# Reading a nanobody interface on a haem-binding domain

The starting design is a 112-residue nanobody (VHH), modelled against a largely helical surface of a haem-binding domain-containing protein from Verrucomicrobiae. All structures and binding outcomes here are computed predictions, and none is measured in an assay.

Target sequence: MHLARLAILSAILMAGAGAHPHVEPPVEESKAERDALLTSKTLTLSEGLPHLAKEAAAFAREEKRRDTQTLADFKFYTPDVKPDPARDQRLRQILADPASLAMWTQKRCGGFHPDWSFNWRSGRKDIHALVCFGCKELMILSPEQQLRYNLTPAAFKKLQAELVPLRAKHPGKPAS

Starting design: EVQLVESGGGLVQAGGSLRLSCVASGITISGDFMAWYRQPPGNERDWVATIHKSITLYADSVKGRFTVSRDNAKNTLYLQMNSLEPEDTATYYCWDSKNKIWGQGTLVTVSS

Backbone model:
């Protein structure tokens, strides 16, 4: 019984390493998380630290000297940003629109690195959407699941327009 | 053939009202995530309002003046525009997210 559980966990870890084909989640799999955003009383943003791999020296300096938090194994600056009411509504529309997302495809982008986290609640559940500008991807996280998507070109452009002006703590150029 | 057709645009004085319609054909829009956008002359297309099921969201510039609604029996999305201002002058477009389709637009001109 324990050996079978260890074999299952090992297979999951190896699949995460990219050695095996993935069954990519359809956009509808994140419907509950996206719908909850439309009615959530809270939406906050967390600014990401420099890219751990591509900007390793900057990452190490910022982690040492700035106030940070960990979300889903990634580092973000604290405190969170509360967007002004107009931006809040635009972000909810962008993130909740299923046409903002497409099924994930493997890319040569240097690995997922979140430039921002969007944070909201559904009841007592914390939900996050992590955006990677370099990969043009969105990862939706809840207690039940972790779902990874491509951003459509239109959604990517809109998110950049909203988020680049909010950059406050990152020491270098925004990732593209 | 699948299409969205906007109507109800025109010339109106500031302070006036218009109701825009977006009639869908070849698809059923009941419950769809749908939105109104507008494109002012010489500018990019801006988000105006969204409806998803019974939930509505509004751009700050139109909140309290515009109301989005849907009539499932008529397969039609509406935008009621009250207290119109010259800054509301634009071509208004209907968007259906499920089918990834835009309407062709209807021009609204608000004169001072």
């Amino acid at each position: 019984m324990h050996l079978a559980r260890l074999a299952i966990l090992s297979a999951i870890l190896m699949a995460g390493a990219g050695a095996h084909p993935h069954v990519e989640p359809p956009v509808e799999e994140s419907k509950a998380e996206r719908d909850a955003l439309l009615t959530s009383k809270t939406l906050t943003l967390s600014e990401g630290l420099p890219h751990l791999a591509k900007e390793a020296a900057a990452f190490a300096r910022e982690e040492k000297r700035r106030d940070t938090q960990t979300l889903a194994d990634f580092k973000f600056y604290t405190p969170d940003v509360k967007p002004d009411p107009a931006r809040d509504q635009r972000l909810r529309q962008i993130l909740a629109d299923p046409a903002s997302l497409a099924m994930w495809t493997q890319k040569r982008c240097g690995g997922f690195h979140p430039d921002w986290s969007f944070n909201w609640r559904s009841g007592r559940k914390d939900i996050h959407a992590l955006v990677c500008f370099g990969c043009k991807e969105l990862m939706i996280l809840s207690p039940e699941q972790q779902l990874r998507y491509n951003l459509t070109p239109a959604a990517f452009k809109k998110l950049q327009a909203e988020l680049v002006p909010l950059r406050a703590k990152h020491p270098g150029k925004p990732a593209s | 053939e699948v299409q969205l057709v906007e109507s109800g645009g025109g010339l109106v004085q500031a302070g006036g009202s218009l109701r825009l319609s977006c009639v869908a054909s070849g698809i059923t829009i009941s419950g769809d995530f749908m939105a109104w956008y507008r494109q002012p002359p010489g500018n990019e297309r801006d988000w105006v309002a969204t409806i998803h099921k019974s939930i509505t969201l509004y751009a700050d510039s139109v909140k309290g003046r515009f109301t989005v609604s849907r009539d499932n029996a008529k397969n039609t999305l509406y935008l009621q525009m009250n207290s119109l201002e010259p800054e509301d002058t634009a071509t208004y477009y209907c968007w259906d997210s499920k089918n990834k389709i835009w309407g062709q637009g209807t021009l609204v001109t608000v004169s001072s």

Residues are numbered sequentially along each chain, without an antibody numbering scheme.

The binder's CDR2 faces one target helix. Its His52 hydrogen-bonds to target Asp35, while its Lys53 forms a salt bridge with that aspartate and lies near the like charge of target Lys31. Binder Ile55 rests on target Leu38 and Thr39, and binder Leu57 reaches from Leu38 to Arg92 and Gln93 on another target helix.

The framework meets this second helix too: binder Trp47 covers target Gln89, Arg90 and Gln93, binder Asp60 touches target Ala86, and binder Tyr37 hydrogen-bonds to target Gln93 and Lys158. Further along, Phe33 of CDR1 lies against target Ala96, Asp97 and Pro98, while Trp95 and Ser97 of CDR3 both hydrogen-bond to target Asp97.

Each trial makes one swap in the current lead, initially this design, and is judged against that lead.

## Trial 1: p.Thr50Asn

Predicted binding affinity following p.Thr50Asn turns out lower. In the lead, this CDR2 threonine only grazes target Gln93, and the asparagine variant cannot be placed reliably on the target. So faint a contact does not explain the loss, though threonine's branched side chain may support the local strand. Thr50 stays.

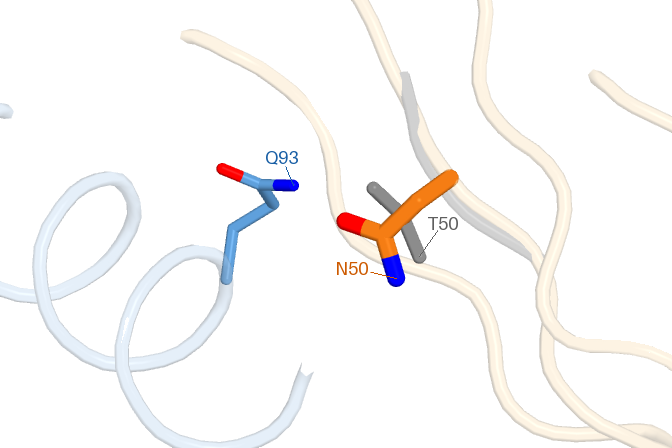
The p.Thr50Asn variant laid onto the earlier pose near target Gln93, with the old side chain gray, the new one orange and target residues blue. Each close-up shows one of several predicted models, with close polar atoms joined by dashes; the discussion ignores those that don't recur across predictions.

## Trial 2: p.Lys100Arg

The model flags p.Lys100Arg as an affinity gain. The CDR3 lysine has no stable contact with the target, whereas arginine lies against target Ala99 and hydrogen-bonds to the backbone of target Leu101. The charge is unchanged, so the benefit probably comes from the longer reach and broad hydrogen-bonding head of arginine. This variant becomes the current lead.

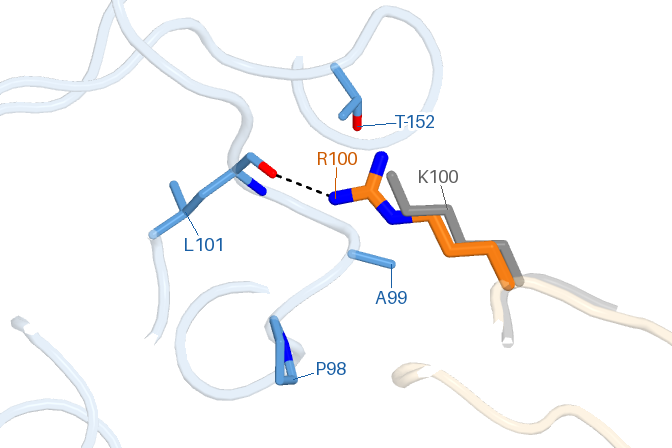
Close-up of p.Lys100Arg with target Pro98, Ala99, Leu101 and Thr152.

## Trial 3: p.Trp95Thr

In the p.Trp95Thr variant, predicted recognition of the target is better. The CDR3 tryptophan hydrogen-bonds to target Asp97 and leans on target Ala99, while threonine makes no lasting contact. Binder Ser97 also loses its hydrogen bond to the Ala99 backbone. Binder Arg100 leaves Ala99 and gains a hydrogen bond to the backbone of target Pro98.

Removing the bulky ring may let CDR3 settle more comfortably, outweighing the lost contacts. The swap is carried forward alongside Arg100.

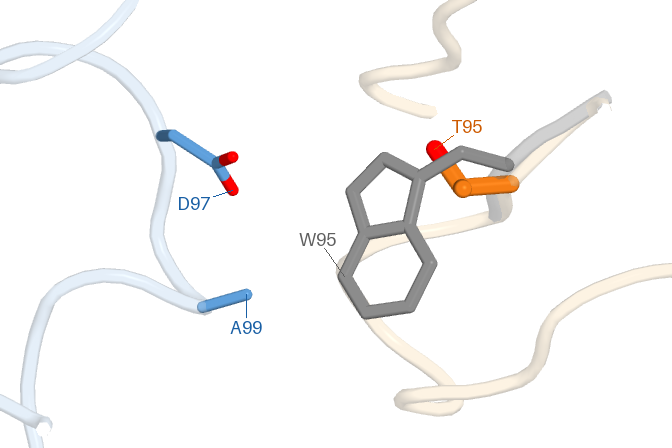
Close-up of p.Trp95Thr with target Asp97 and Ala99.

## Trial 4: p.Phe33Leu

Computed affinity following p.Phe33Leu turns out much lower. In the current lead, the CDR1 phenylalanine spreads across target Gln93, Ala96, Asp97 and Pro98. With leucine, no dependable binding arrangement emerges. Leucine is still hydrophobic but lacks a broad, flat face, which suggests that shape matters on this patch. Phe33 is retained.

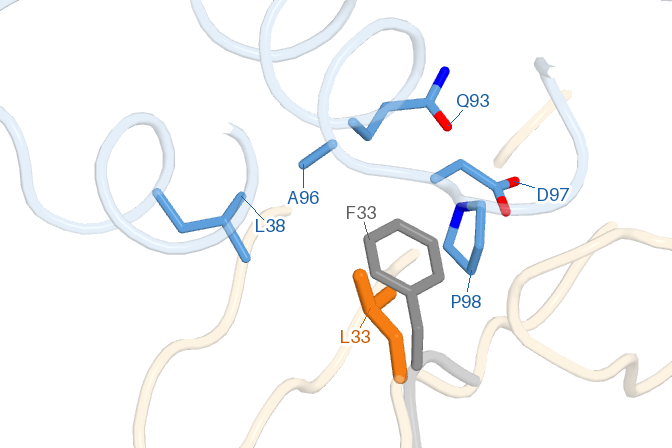
The p.Phe33Leu variant on the earlier pose, with target Leu38, Gln93, Ala96, Asp97 and Pro98.

## Trial 5: p.Ala35Ser

The prediction for p.Ala35Ser flags a gain in affinity. The CDR1 alanine has no consistent target contact, and serine just brushes target Gln93. Binder Tyr37 also recovers its hydrogen bond to Gln93, which is present in the starting design but has since lapsed. A small hydroxyl may help organize the polar groups around this glutamine without crowding them. Ser35 joins Thr95 and Arg100 in the current lead.

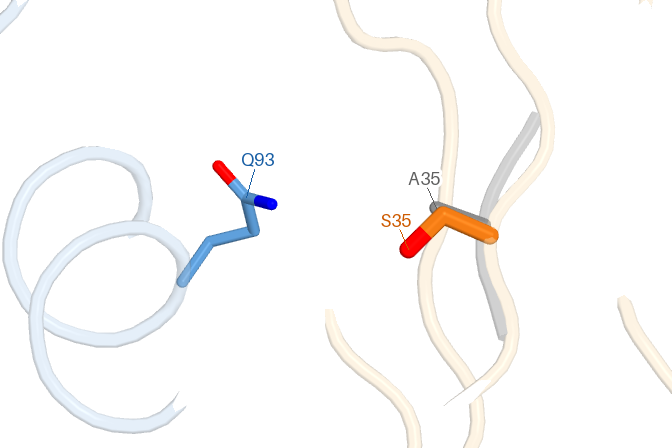
Close-up of p.Ala35Ser with target Gln93.

## Trial 6: p.His52Asn

In the p.His52Asn variant, modelled recognition of the target is far poorer. The CDR2 histidine does two jobs, hydrogen-bonding to target Asp35 and resting against target Leu38. The asparagine variant has no convincing placement. Its amide can donate a hydrogen bond, but probably cannot reproduce the ring's reach and contact surface. The lead keeps His52.

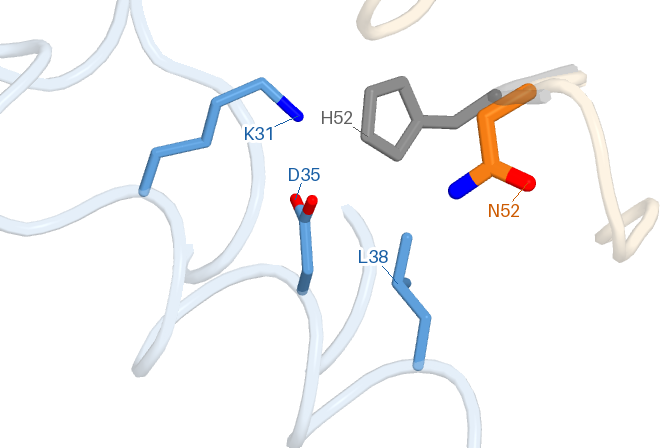
The p.His52Asn variant on the earlier pose, with target Lys31, Asp35 and Leu38.

## Trial 7: p.Ile55Val

Predicted affinity following p.Ile55Val is essentially unchanged. The CDR2 isoleucine touches target Leu38 and Thr39, and valine, one carbon smaller, keeps only Leu38. The Thr39 contact therefore seems to contribute little, provided a compact hydrophobic group still meets the leucine. With no clear gain, Ile55 remains.

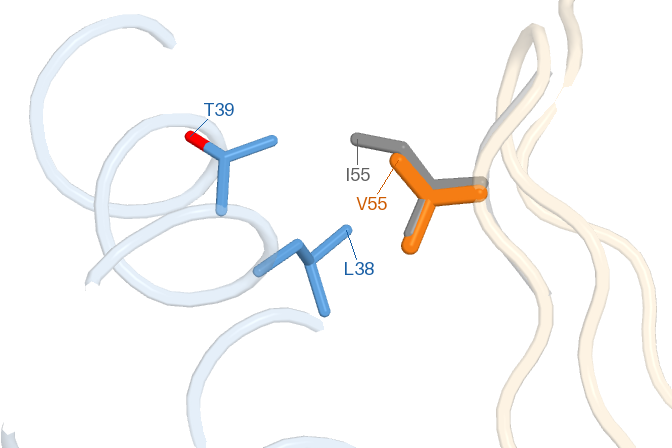
Close-up of p.Ile55Val with target Leu38 and Thr39.

## Trial 8: p.Phe33Arg

The model flags p.Phe33Arg as a large affinity loss. The ring that covers target Gln93 and Ala96 through Pro98 is gone, and the complex becomes uncertain. Arginine could in principle pair with target Asp97, but no such rescue appears. As with leucine, losing the aromatic face is a plausible cause, and the swap is dropped.

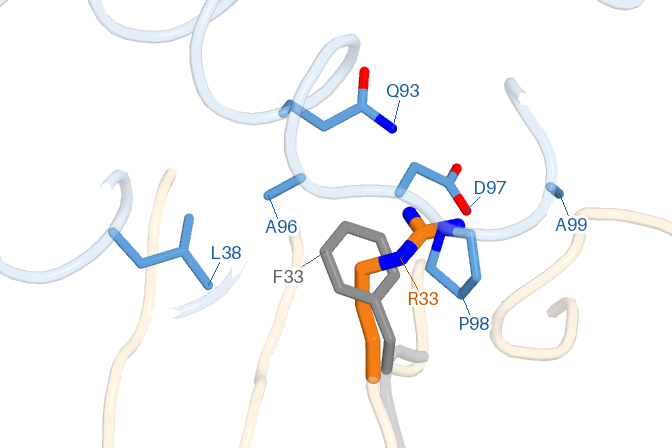
The p.Phe33Arg variant on the earlier pose, with target Gln93 and Ala96 through Ala99.

## Trial 9: p.Phe33Leu

In the p.Phe33Leu variant, now made in the lead containing Ser35, predicted recognition is again much poorer. Phenylalanine's contacts with target Gln93, Ala96, Asp97 and Pro98 give way to an unresolved binding mode. The nearby serine apparently does not compensate for the missing ring, so Phe33 stays.

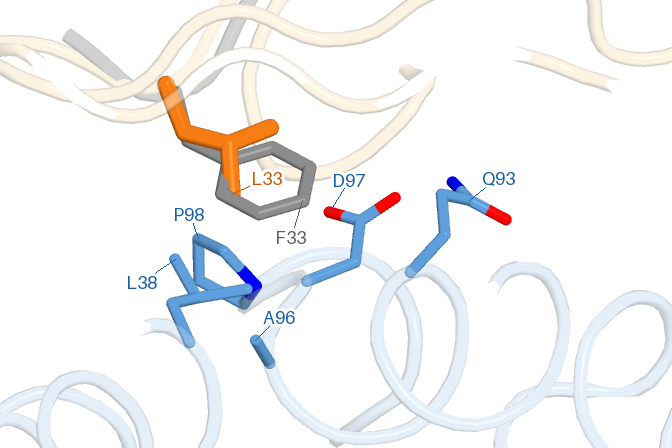
The p.Phe33Leu variant on the earlier pose, beside target Gln93, Ala96, Asp97 and Pro98.

## Trial 10: p.Ile55Tyr

Computed affinity following p.Ile55Tyr turns out far lower. Isoleucine fits against target Leu38 and Thr39, but the tyrosine variant finds no reliable fit. Since valine is tolerated, the likely problem is size or shape: a long, rigid ring may be too much for the space beside this helix. Ile55 is kept.

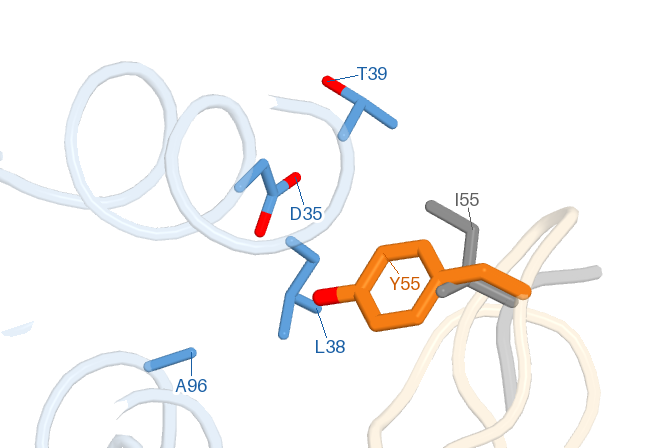
The p.Ile55Tyr variant on the earlier pose, with target Asp35, Leu38, Thr39 and Ala96.

## Trial 11: p.Tyr58Arg

The prediction for p.Tyr58Arg flags a steep drop in affinity. This CDR2 tyrosine only skims target Gln89, yet with arginine the model cannot settle on a complex. The contacts do not account for so large an effect. Tyrosine may support the binder's own structure, or added positive charge may suit this region poorly. The lead is unchanged.

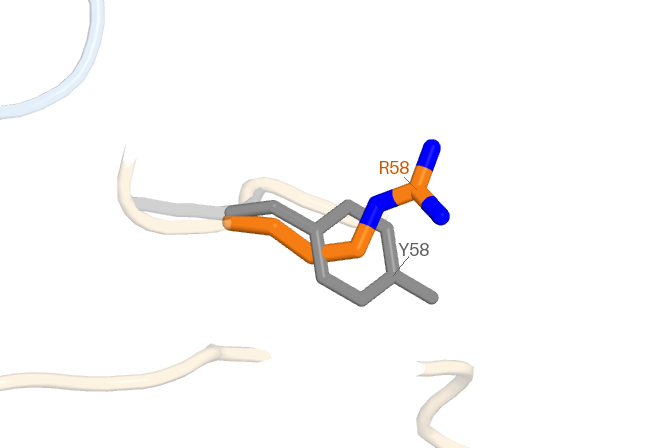
The p.Tyr58Arg variant on the earlier pose, with no target residue close enough to be drawn.

## Trial 12: p.Arg100Met

In the p.Arg100Met variant, expected recognition of the target is much weaker. The CDR3 arginine hydrogen-bonds to the backbone at target Pro98 and Leu101, and the methionine variant has no trustworthy placement. Methionine is long and flexible, but its side chain cannot donate hydrogen bonds, which probably leaves this edge unanchored. Arg100 stays.

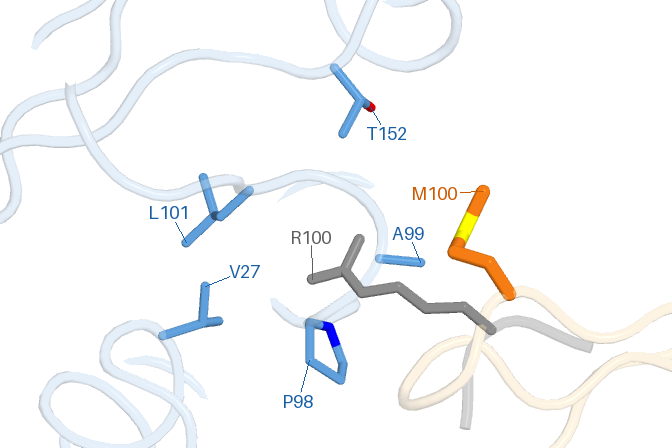
The p.Arg100Met variant on the earlier pose, with target Pro98, Ala99, Leu101 and Thr152.

## Trial 13: p.Phe33Lys

Predicted affinity following p.Phe33Lys turns out sharply lower. A slender, charged chain replaces the ring lying over target Gln93, Ala96, Asp97 and Pro98, and no clear docking results. Leucine, arginine and lysine all fare badly here, pointing to a need for phenylalanine's flat surface that neither hydrophobicity nor positive charge alone meets. The swap is discarded.

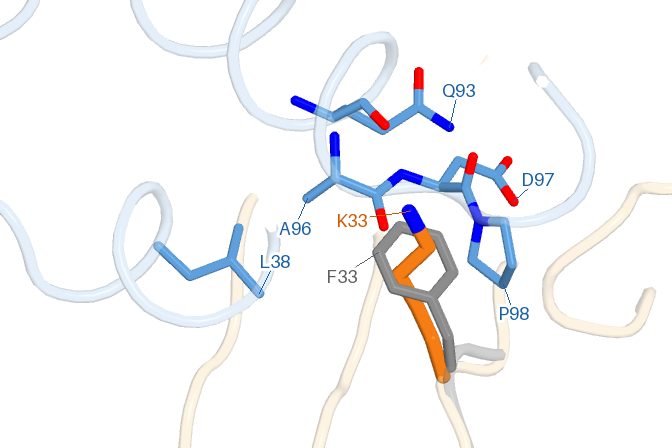
The p.Phe33Lys variant on the earlier pose, with target Leu38, Gln93, Ala96, Asp97 and Pro98.

## Trial 14: p.Arg100Lys

The model flags p.Arg100Lys as a major affinity loss. Restoring the original lysine removes the side chain that bonds to the backbone of target Pro98 and Leu101, and leaves the complex poorly defined. Positive charge alone seems insufficient.

The starting design does dock with lysine here, but it also has Trp95. With the tryptophan's contacts gone, the binder may depend more heavily on arginine. Arg100 is retained.

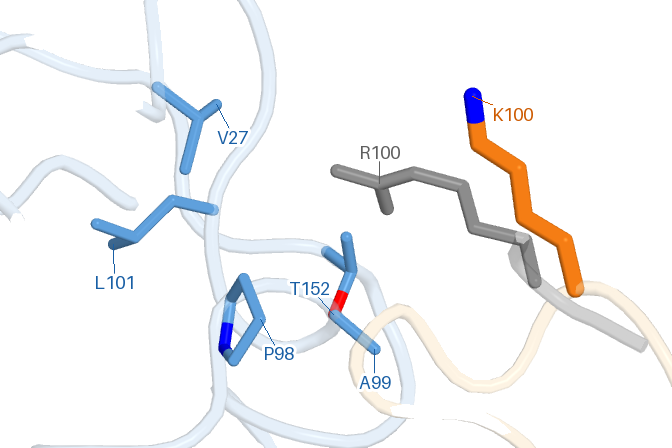
The p.Arg100Lys variant on the earlier pose, with target Pro98, Ala99, Leu101 and Thr152.

## Trial 15: p.His52Glu

In the p.His52Glu variant, computed recognition is far poorer. Histidine's hydrogen bond to target Asp35 and its contact with target Leu38 give way to no credible arrangement. Glutamate would put negative charge beside the aspartate, but neutral asparagine also fares badly, so loss of the ring is the likelier shared cause. His52 stays.

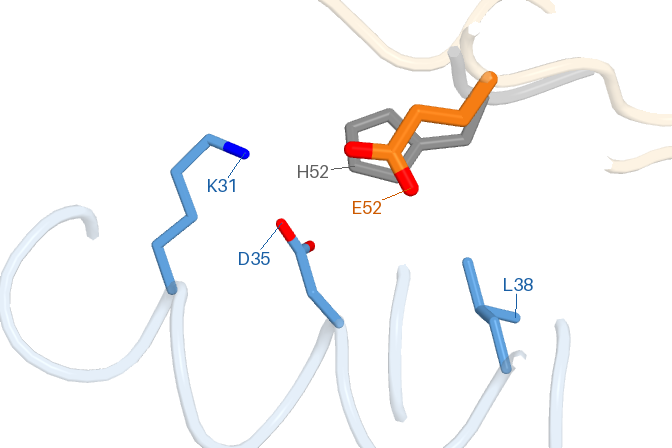
The p.His52Glu variant on the earlier pose, with target Lys31, Asp35 and Leu38.

## The resulting design

The best design overall is the lead from trial 5, carrying p.Ala35Ser, p.Trp95Thr and p.Lys100Arg. It is predicted to bind far better than the start, with a confidently modelled interface. That interface also includes a salt bridge between the unedited framework residue Glu44 and target Lys157.

Final design: EVQLVESGGGLVQAGGSLRLSCVASGITISGDFMSWYRQPPGNERDWVATIHKSITLYADSVKGRFTVSRDNAKNTLYLQMNSLEPEDTATYYCTDSKNRIWGQGTLVTVSS

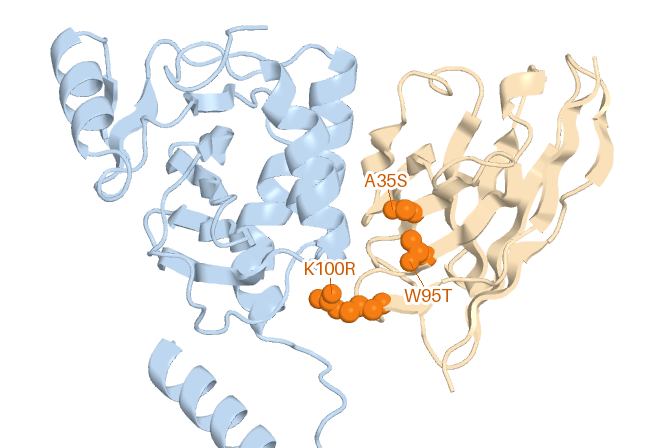
The whole final complex, with the target pale blue, the binder pale orange and the side chains that differ from the start as orange spheres.

## What this target wants from a binder

The predictions favor three anchors: a flat phenylalanine at binder position 33 over target Gln93 and Ala96 through Pro98, a histidine at 52 meeting target Asp35 and Leu38, and an arginine at 100 bonding to the target backbone at Pro98 and Leu101. Around these, they favor a compact hydrophobic residue at binder position 55, either isoleucine or valine, and small hydroxyl-bearing residues at 35 and 95.

Binder Tyr37, Trp47, Lys53, Leu57, Asp60 and Ser97 also contact the target in both the starting and final models, although no swap tests their importance.

The predictions disfavor trading the rings at binder positions 33 and 52 for the non-aromatic side chains tried, adding tyrosine's bulk at 55, or using lysine or methionine at 100. They also favor keeping binder Thr50 and Tyr58, where even a faint target contact does not make a residue free to change.